Biochemist: The target is a bacterial N-acylneuraminate cytidylyltransferase, an enzyme that activates sialic acid.

Target sequence: MIPAERMICPGWQESRMSRIAVIPARGGSKGIPKKNLALLQGQPMISYTIHAARQSGLFDGILVSSDDPEILDYAMGCGVLGVQRPAELARDDSPTEPTVLHAMDWWAEAQRSEPEVVCLLQPTSPLRTSRDILDAEKLFTQCGADSLLSVTEKREFHWRVDGGRAIPAWDISHRPRRQKLEPIYVENGAIYITRSPIYREQKNRLGGKMVLYPMPPERSVDIDEPFDLRLAEGLLHSQGIQS

Starting minibinder: MALEDMQLEALEYVKANPDMSKEDYRKALRKIAKDFAKKNLSIPKKIFLEQAEVVLQVFLRVKERNQ

The two are predicted to dock like this:
Amino acid sequence: MIPAERMICPGWQESRMSRIAVIPARGGSKGIPKKNLALLQGQPMISYTIHAARQSGLFDGILVSSDDPEILDYAMGCGVLGVQRPAELARDDSPTEPTVLHAMDWWAEAQRSEPEVVCLLQPTSPLRTSRDILDAEKLFTQCGADSLLSVTEKREFHWRVDGGRAIPAWDISHRPRRQKLEPIYVENGAIYITRSPIYREQKNRLGGKMVLYPMPPERSVDIDEPFDLRLAEGLLHSQGIQS
Amino acid sequence: MALEDMQLEALEYVKANPDMSKEDYRKALRKIAKDFAKKNLSIPKKIFLEQAEVVLQVFLRVKERNQ
């Protein structure tokens, strides 16, 4: 016979790190009008990020931060939190970190506790999946990271210009085969996982012990122009990801 | 989540009752918020009330654009 107190073992229910997802989605956009609500396979682009966050099961709250009432209406209708973004944080030149800090402040006041981990999920990466979020979080935890960013590996012959001079990043007297090049990791904007003290102390999504989460190119599409939507639709179809 | 549920219930209410005055919407949504606050003491009542106002403003702005 198991007593009721035995069924609630202290060690089994010790606090886990509280986690929130922040999905910044302002109404203004330059390449695609109302980009976050533009249709991708018949669904608003932002819905892919909302769905991935929900399906991961990781978050105590999923916060869509927007100045746009249509985006807030959509998010609240999906059953996630619509957080009204102050207009001064929604200008074309506004950095993302103040928006994340605003969402953290809102959450901390509402829950009377600081979120311990914040996951920034940009809706312009609609092909990042719930599995990507889960695997990134697992890596973050296993490495004891303070921040994590998703990246794509590149092996390319890079050049830069300095004072009008062309400068190669490789030895031109001995051109290597592409697979022999030293890789460069390019952040793809899809996932940032950050301990809250990094945001509070450094006002930055990145800091402390930083870890890279590699993603394949086909899940790393960033939506800026109408062609990007067509590319994303083709990739969703070829991968059997249709709703 | 109490806040997500309150936002959704409030939004469903205003969409189901499209012809109320702004004052009547606010009164109804504040009642919804207060009922949630009574059931969810860990969240400050003012947060529920502020979110009820957010839902109202969202609804009115979307309704205006669609007319």

Where does the binder sit?

Structural biologist: Its first and third helices lie across target helices bearing P69, D73, M76 and W106, and beside a strand containing L81 and G82. Every structure and outcome here, including anything said about binding, is computed rather than measured.

Biochemist: What happens with K15N and Q51Y in the binder?

Structural biologist: The predicted effect is negative, so the starting design remains the incumbent, our best so far. The binder shifts pose. Position 15, in helix 1, trades a salt bridge with target D73 for a hydrogen bond to the A110 backbone, while position 51, in helix 3, moves from target W106 to M76. Either mutation could be responsible.

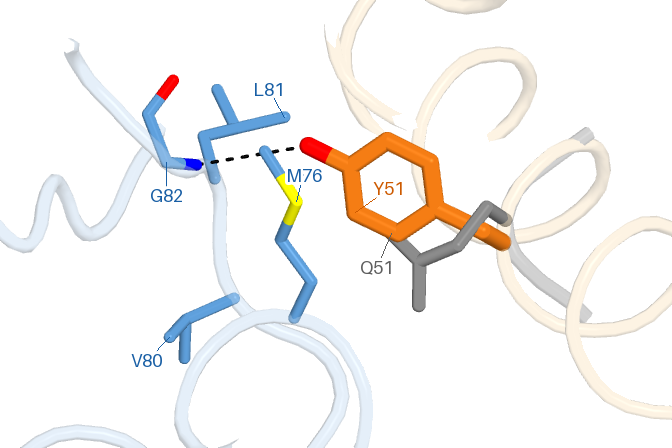
Q51Y near target M76, L81 and G82, with the old binder laid onto the new pose, the old side chain gray, the new one orange and target residues blue. These views use one predicted model apiece and draw its polar contacts as dashes; the description keeps to bonds found in a majority of the models.

Biochemist: And K38R?

Structural biologist: It outperforms the start in silico and becomes the incumbent. Neither lysine nor arginine at this helix 2 position keeps steady contact with the target. Binder L11 gains packing against target D73, but the contacts offer no clear explanation.

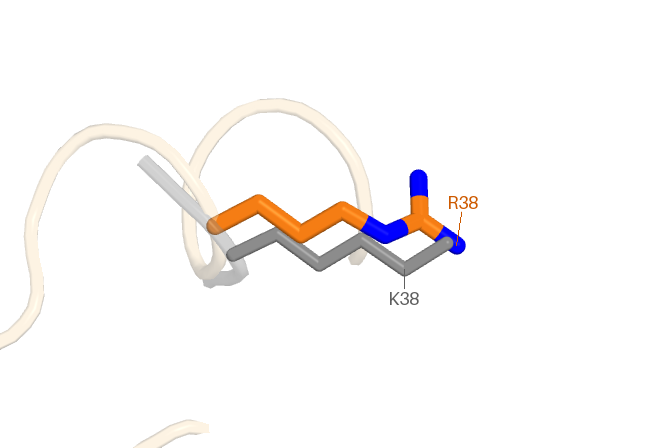
K38R, with no target residue close enough to draw.

Biochemist: How about L3Y with Q7N?

Structural biologist: The predicted effect is strongly negative. In helix 1, L3 rests on target W106, while Q7 lies against target M76 and L81 and hydrogen-bonds to the G82 backbone. The variant adopts another pose, with Y3 on M76 and G82, and N7 on W106. A bulkier ring and a shorter amide may both suit the original arrangement poorly.

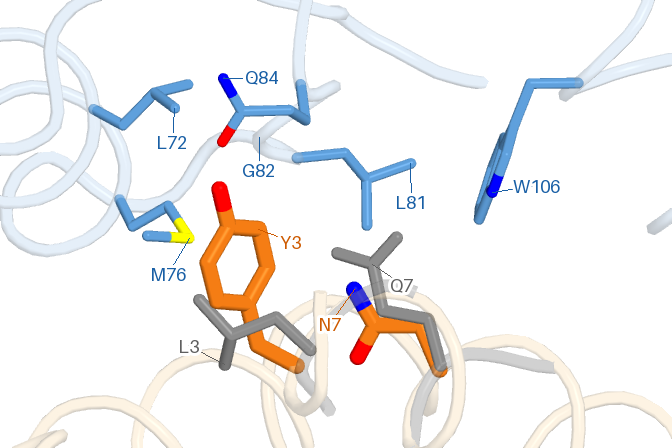
L3Y and Q7N near target M76, G82 and W106, with the old binder laid onto the new pose.

Biochemist: What does K46E do?

Structural biologist: It underperforms the incumbent in silico. K46, in helix 3, forms a salt bridge with target E109, whereas glutamate finds no lasting partner, plausibly because the charges now repel. Binder Q7 also loses touch with target L81.

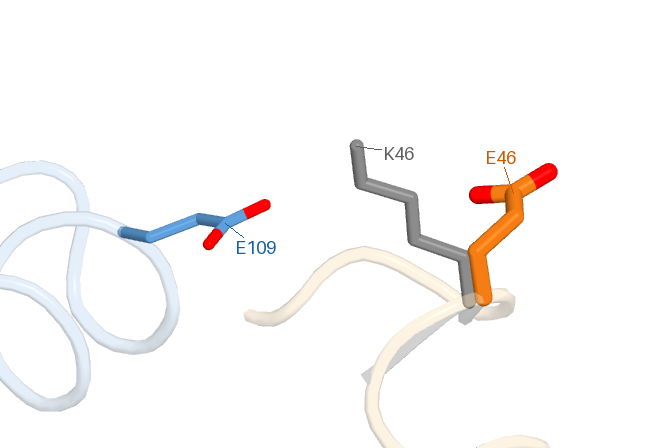
K46E beside target E109.

Biochemist: Take P44I together with Q51G.

Structural biologist: That variant underperforms badly in silico. The binder's loop residue P44 normally leans on target R112, and Q51 on target W106, but now no reliable pose emerges. Losing proline could loosen the loop, and glycine could weaken helix 3. This pair cannot separate those possibilities.

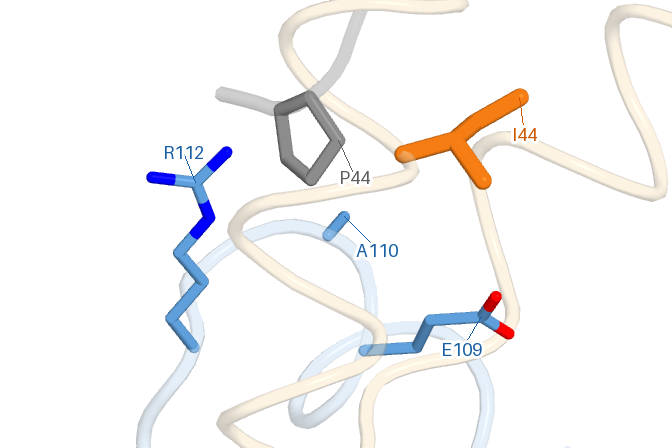
P44I near target E109, A110 and R112, with the variant laid onto the earlier pose.

Biochemist: What about I47M?

Structural biologist: Here the predicted effect is positive, and the mutation carries forward. Isoleucine in helix 3 touches target E109 and A110. Methionine keeps both and reaches W106, although binder Q7 slips off target L81. A longer, flexible hydrophobic chain probably covers the tryptophan better.

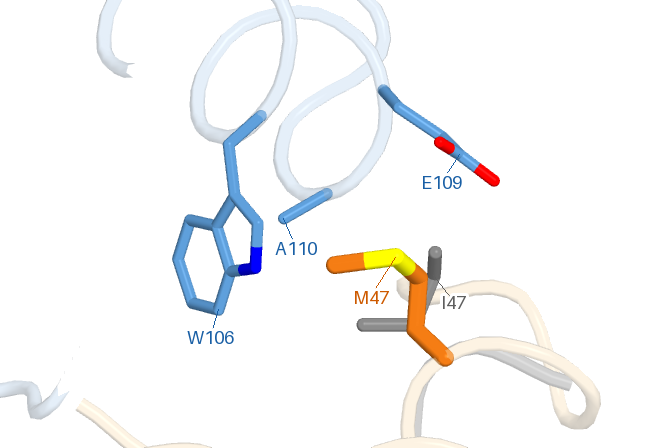
I47M beside target W106, E109 and A110.

Biochemist: And Q51E plus V55L?

Structural biologist: This falls far below the incumbent, a large negative predicted effect. These helix 3 positions meet target W106 and M76, respectively, and the variant has no convincing placement. A charge beside the tryptophan or crowding at the methionine might be the cause.

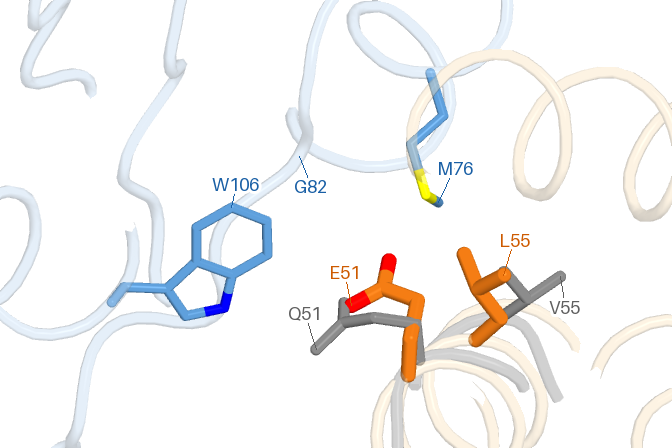
Q51E and V55L near target M76, G82 and W106, with the variant laid onto the earlier pose.

Biochemist: How does P44L fare?

Structural biologist: It underperforms by a wide margin in silico. Proline sits against target A110 and R112, and replacing it is enough to leave the pose uncertain. Leucine is hydrophobic too, so proline's compact ring or its restraint on the backbone probably matters.

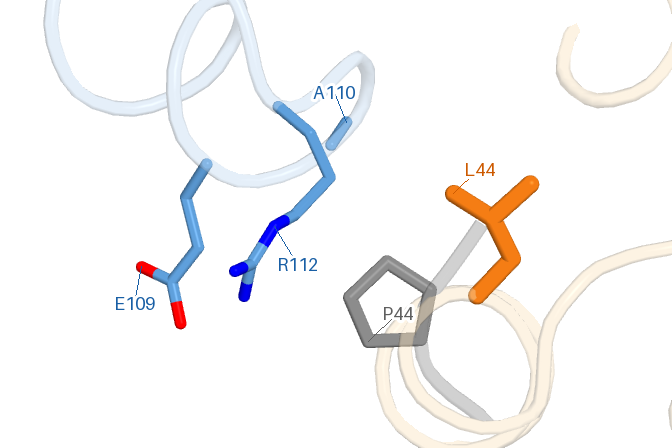
P44L near target E109, A110 and R112.

Biochemist: What comes of M47F with R61E?

Structural biologist: The pair outperforms the incumbent in silico, and both mutations stay. F47 touches target W106, E109 and A110, as methionine does. Farther along helix 3, E61 rests on target P69, as arginine does. With the partners unchanged, the contacts don't reveal which mutation helps.

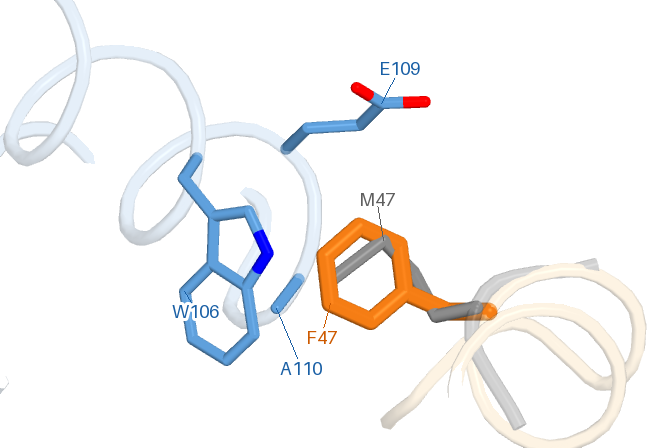
M47F beside target W106, E109 and A110.

Biochemist: And Q51M?

Structural biologist: Its predicted effect is negative. Methionine lies against target W106 just as glutamine does, so no lost contact explains it. The polar amide may suit this spot better than a purely hydrophobic chain.

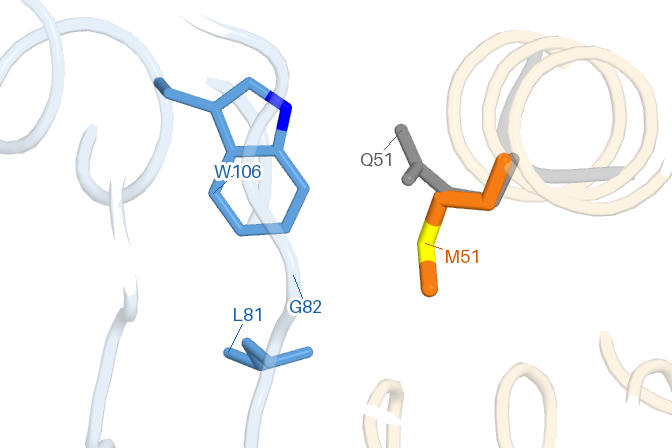
Q51M near target L81, G82 and W106.

Biochemist: Suppose we combine Q7N and L8K.

Structural biologist: The variant severely underperforms in silico. In the incumbent, Q7 touches target M76 and bonds to the G82 backbone, while its helix 1 neighbor L8 covers target G77. The mutations leave no dependable pose. Asparagine may be too short for that bond, and lysine puts a charge where leucine packs, but their effects are entangled.

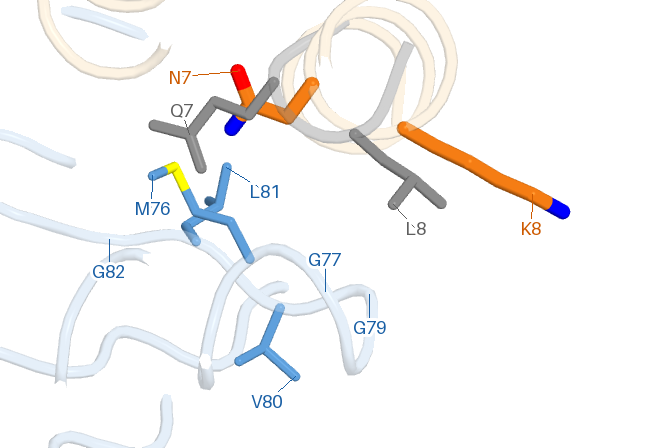
Q7N and L8K near target M76, G77 and G82.

Biochemist: What about Q7R?

Structural biologist: The predicted effect is large and negative. Glutamine's contacts with target M76 and G82 give way to an uncertain placement. Arginine can donate hydrogen bonds, but is probably too long or too charged for this space.

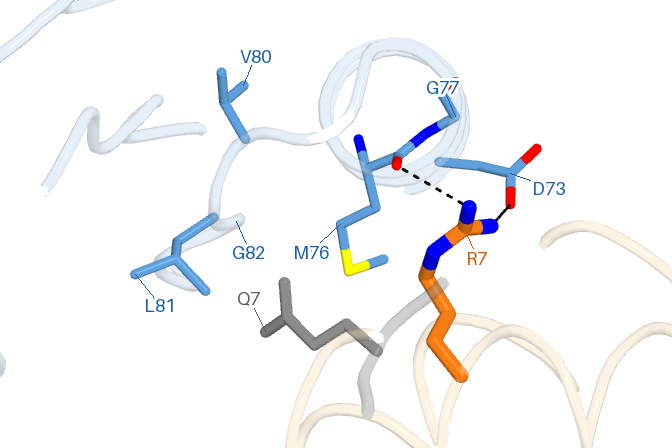
Q7R near target M76, L81 and G82.

Biochemist: How does P44Y compare?

Structural biologist: It heavily underperforms the incumbent in silico. With tyrosine replacing the proline against target A110 and R112, the binder again has no well-defined pose. An aromatic ring seems no better than leucine at reproducing proline's shape and rigidity.

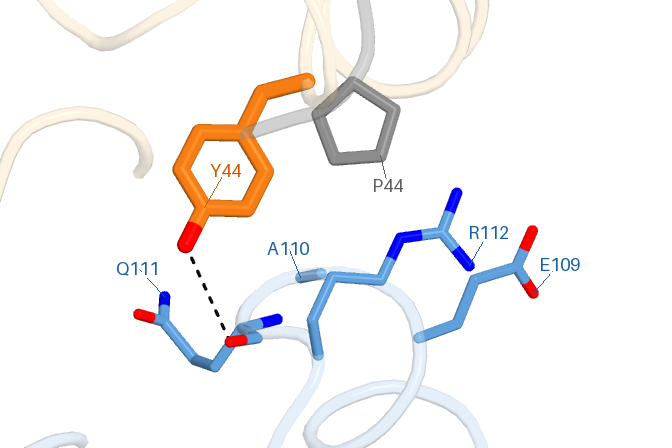
P44Y near target A110, Q111 and R112.

Biochemist: And reverting with F47M?

Structural biologist: The predicted effect is neutral, so the incumbent keeps F47. Both side chains reach target W106, E109 and A110. Since they perform alike with E61 present, the earlier paired gain probably comes from R61E.

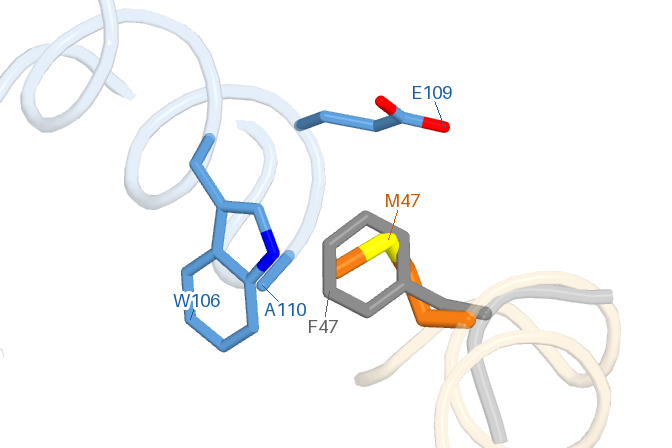
F47M beside target W106, E109 and A110.

Biochemist: What does E61H do?

Structural biologist: Histidine underperforms glutamate in silico. It still touches target P69, but binder R65 loses both its salt bridge with target D68 and its packing on P69, and binder E4 leaves target G79. The ring may disturb how this end of helix 3 sits, since both glutamate and arginine at 61 allow those R65 contacts.

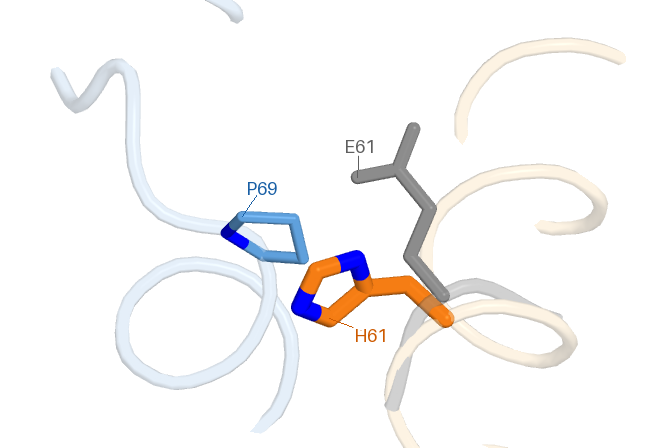
E61H beside target P69.

Biochemist: How about M1R with V54F?

Structural biologist: Together they have a positive predicted effect and give a new incumbent. In helix 3, valine only grazes target Q84, whereas phenylalanine nestles against L72, M76, G82 and Q84. At the binder's N-terminus, R1 gives up methionine's contact with target W107 and lies near the like charge of target R54. The ring filling unused space is the likelier benefit, though neither mutation appears alone.

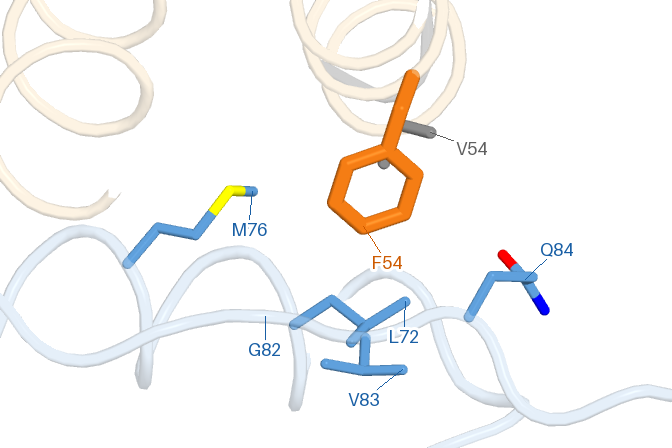
V54F among target L72, M76, G82 and Q84.

Biochemist: And Q7L?

Structural biologist: In silico, it underperforms. Leucine preserves the packing on target M76 and L81 but cannot hydrogen-bond to the G82 backbone. That suggests glutamine's amide contributes something that packing alone cannot supply.

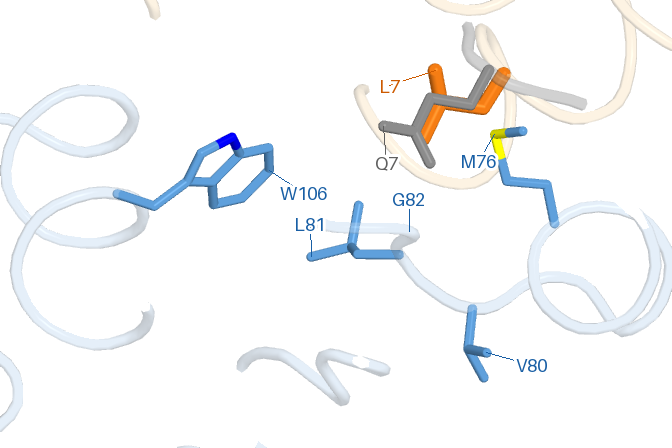
Q7L near target M76, L81 and G82.

Biochemist: What happens with E4R and E50G?

Structural biologist: The predicted effect is negative. In helix 1, E4 lies along target G79, V80 and L81, while arginine retains only L81 and approaches the positive target R54. G50 removes a like charge near target E109, but makes no stable contact and may weaken helix 3. Binder L11 also loses target D73. Either mutation could account for the decline.

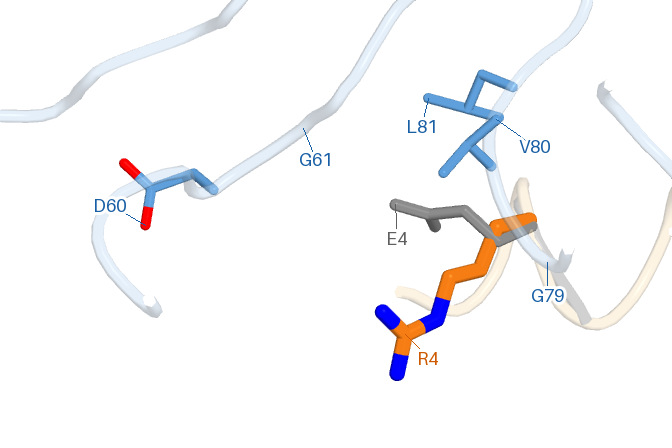
E4R near target G79, V80 and L81.

Biochemist: Which design is best overall?

Structural biologist: The one carrying M1R, K38R, I47F, V54F and R61E. It far outperforms the start in silico, and its interface is predicted with confidence.

Final sequence: RALEDMQLEALEYVKANPDMSKEDYRKALRKIAKDFARKNLSIPKKFFLEQAEFVLQVFLEVKERNQ

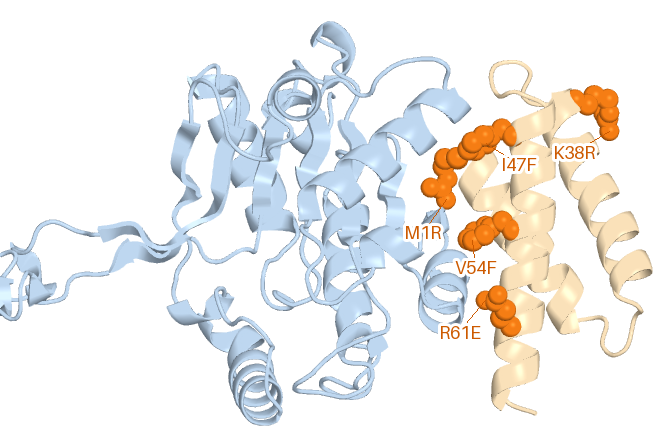
The final complex, with the target pale blue, the binder pale orange and side chains that differ from the start as orange spheres.

Biochemist: So what does this target want from a binder?

Structural biologist: The predictions favor hydrophobic coverage around target M76 and W106, supported by well-placed polar groups. On the binder, that means methionine or phenylalanine at 47 to reach W106, and probably an aromatic ring at 54 against L72 and M76. L3, L8, L11, V58 and V62 supply further packing, though none is varied alone.

They also favor glutamine at 7 for its bond to the target's G82 backbone, glutamine at 51 against W106, and proline at 44 beside A110 and R112. Binder K15 and R65 pair with target D73 and D68. Glutamate at 61 and arginine at 38 are preferred for less obvious reasons.

The changes to avoid, by these predictions, are replacing P44, Q7 or Q51, putting histidine at 61, and making 46 acidic, even though the salt bridge from K46 to target E109 is absent from the final model.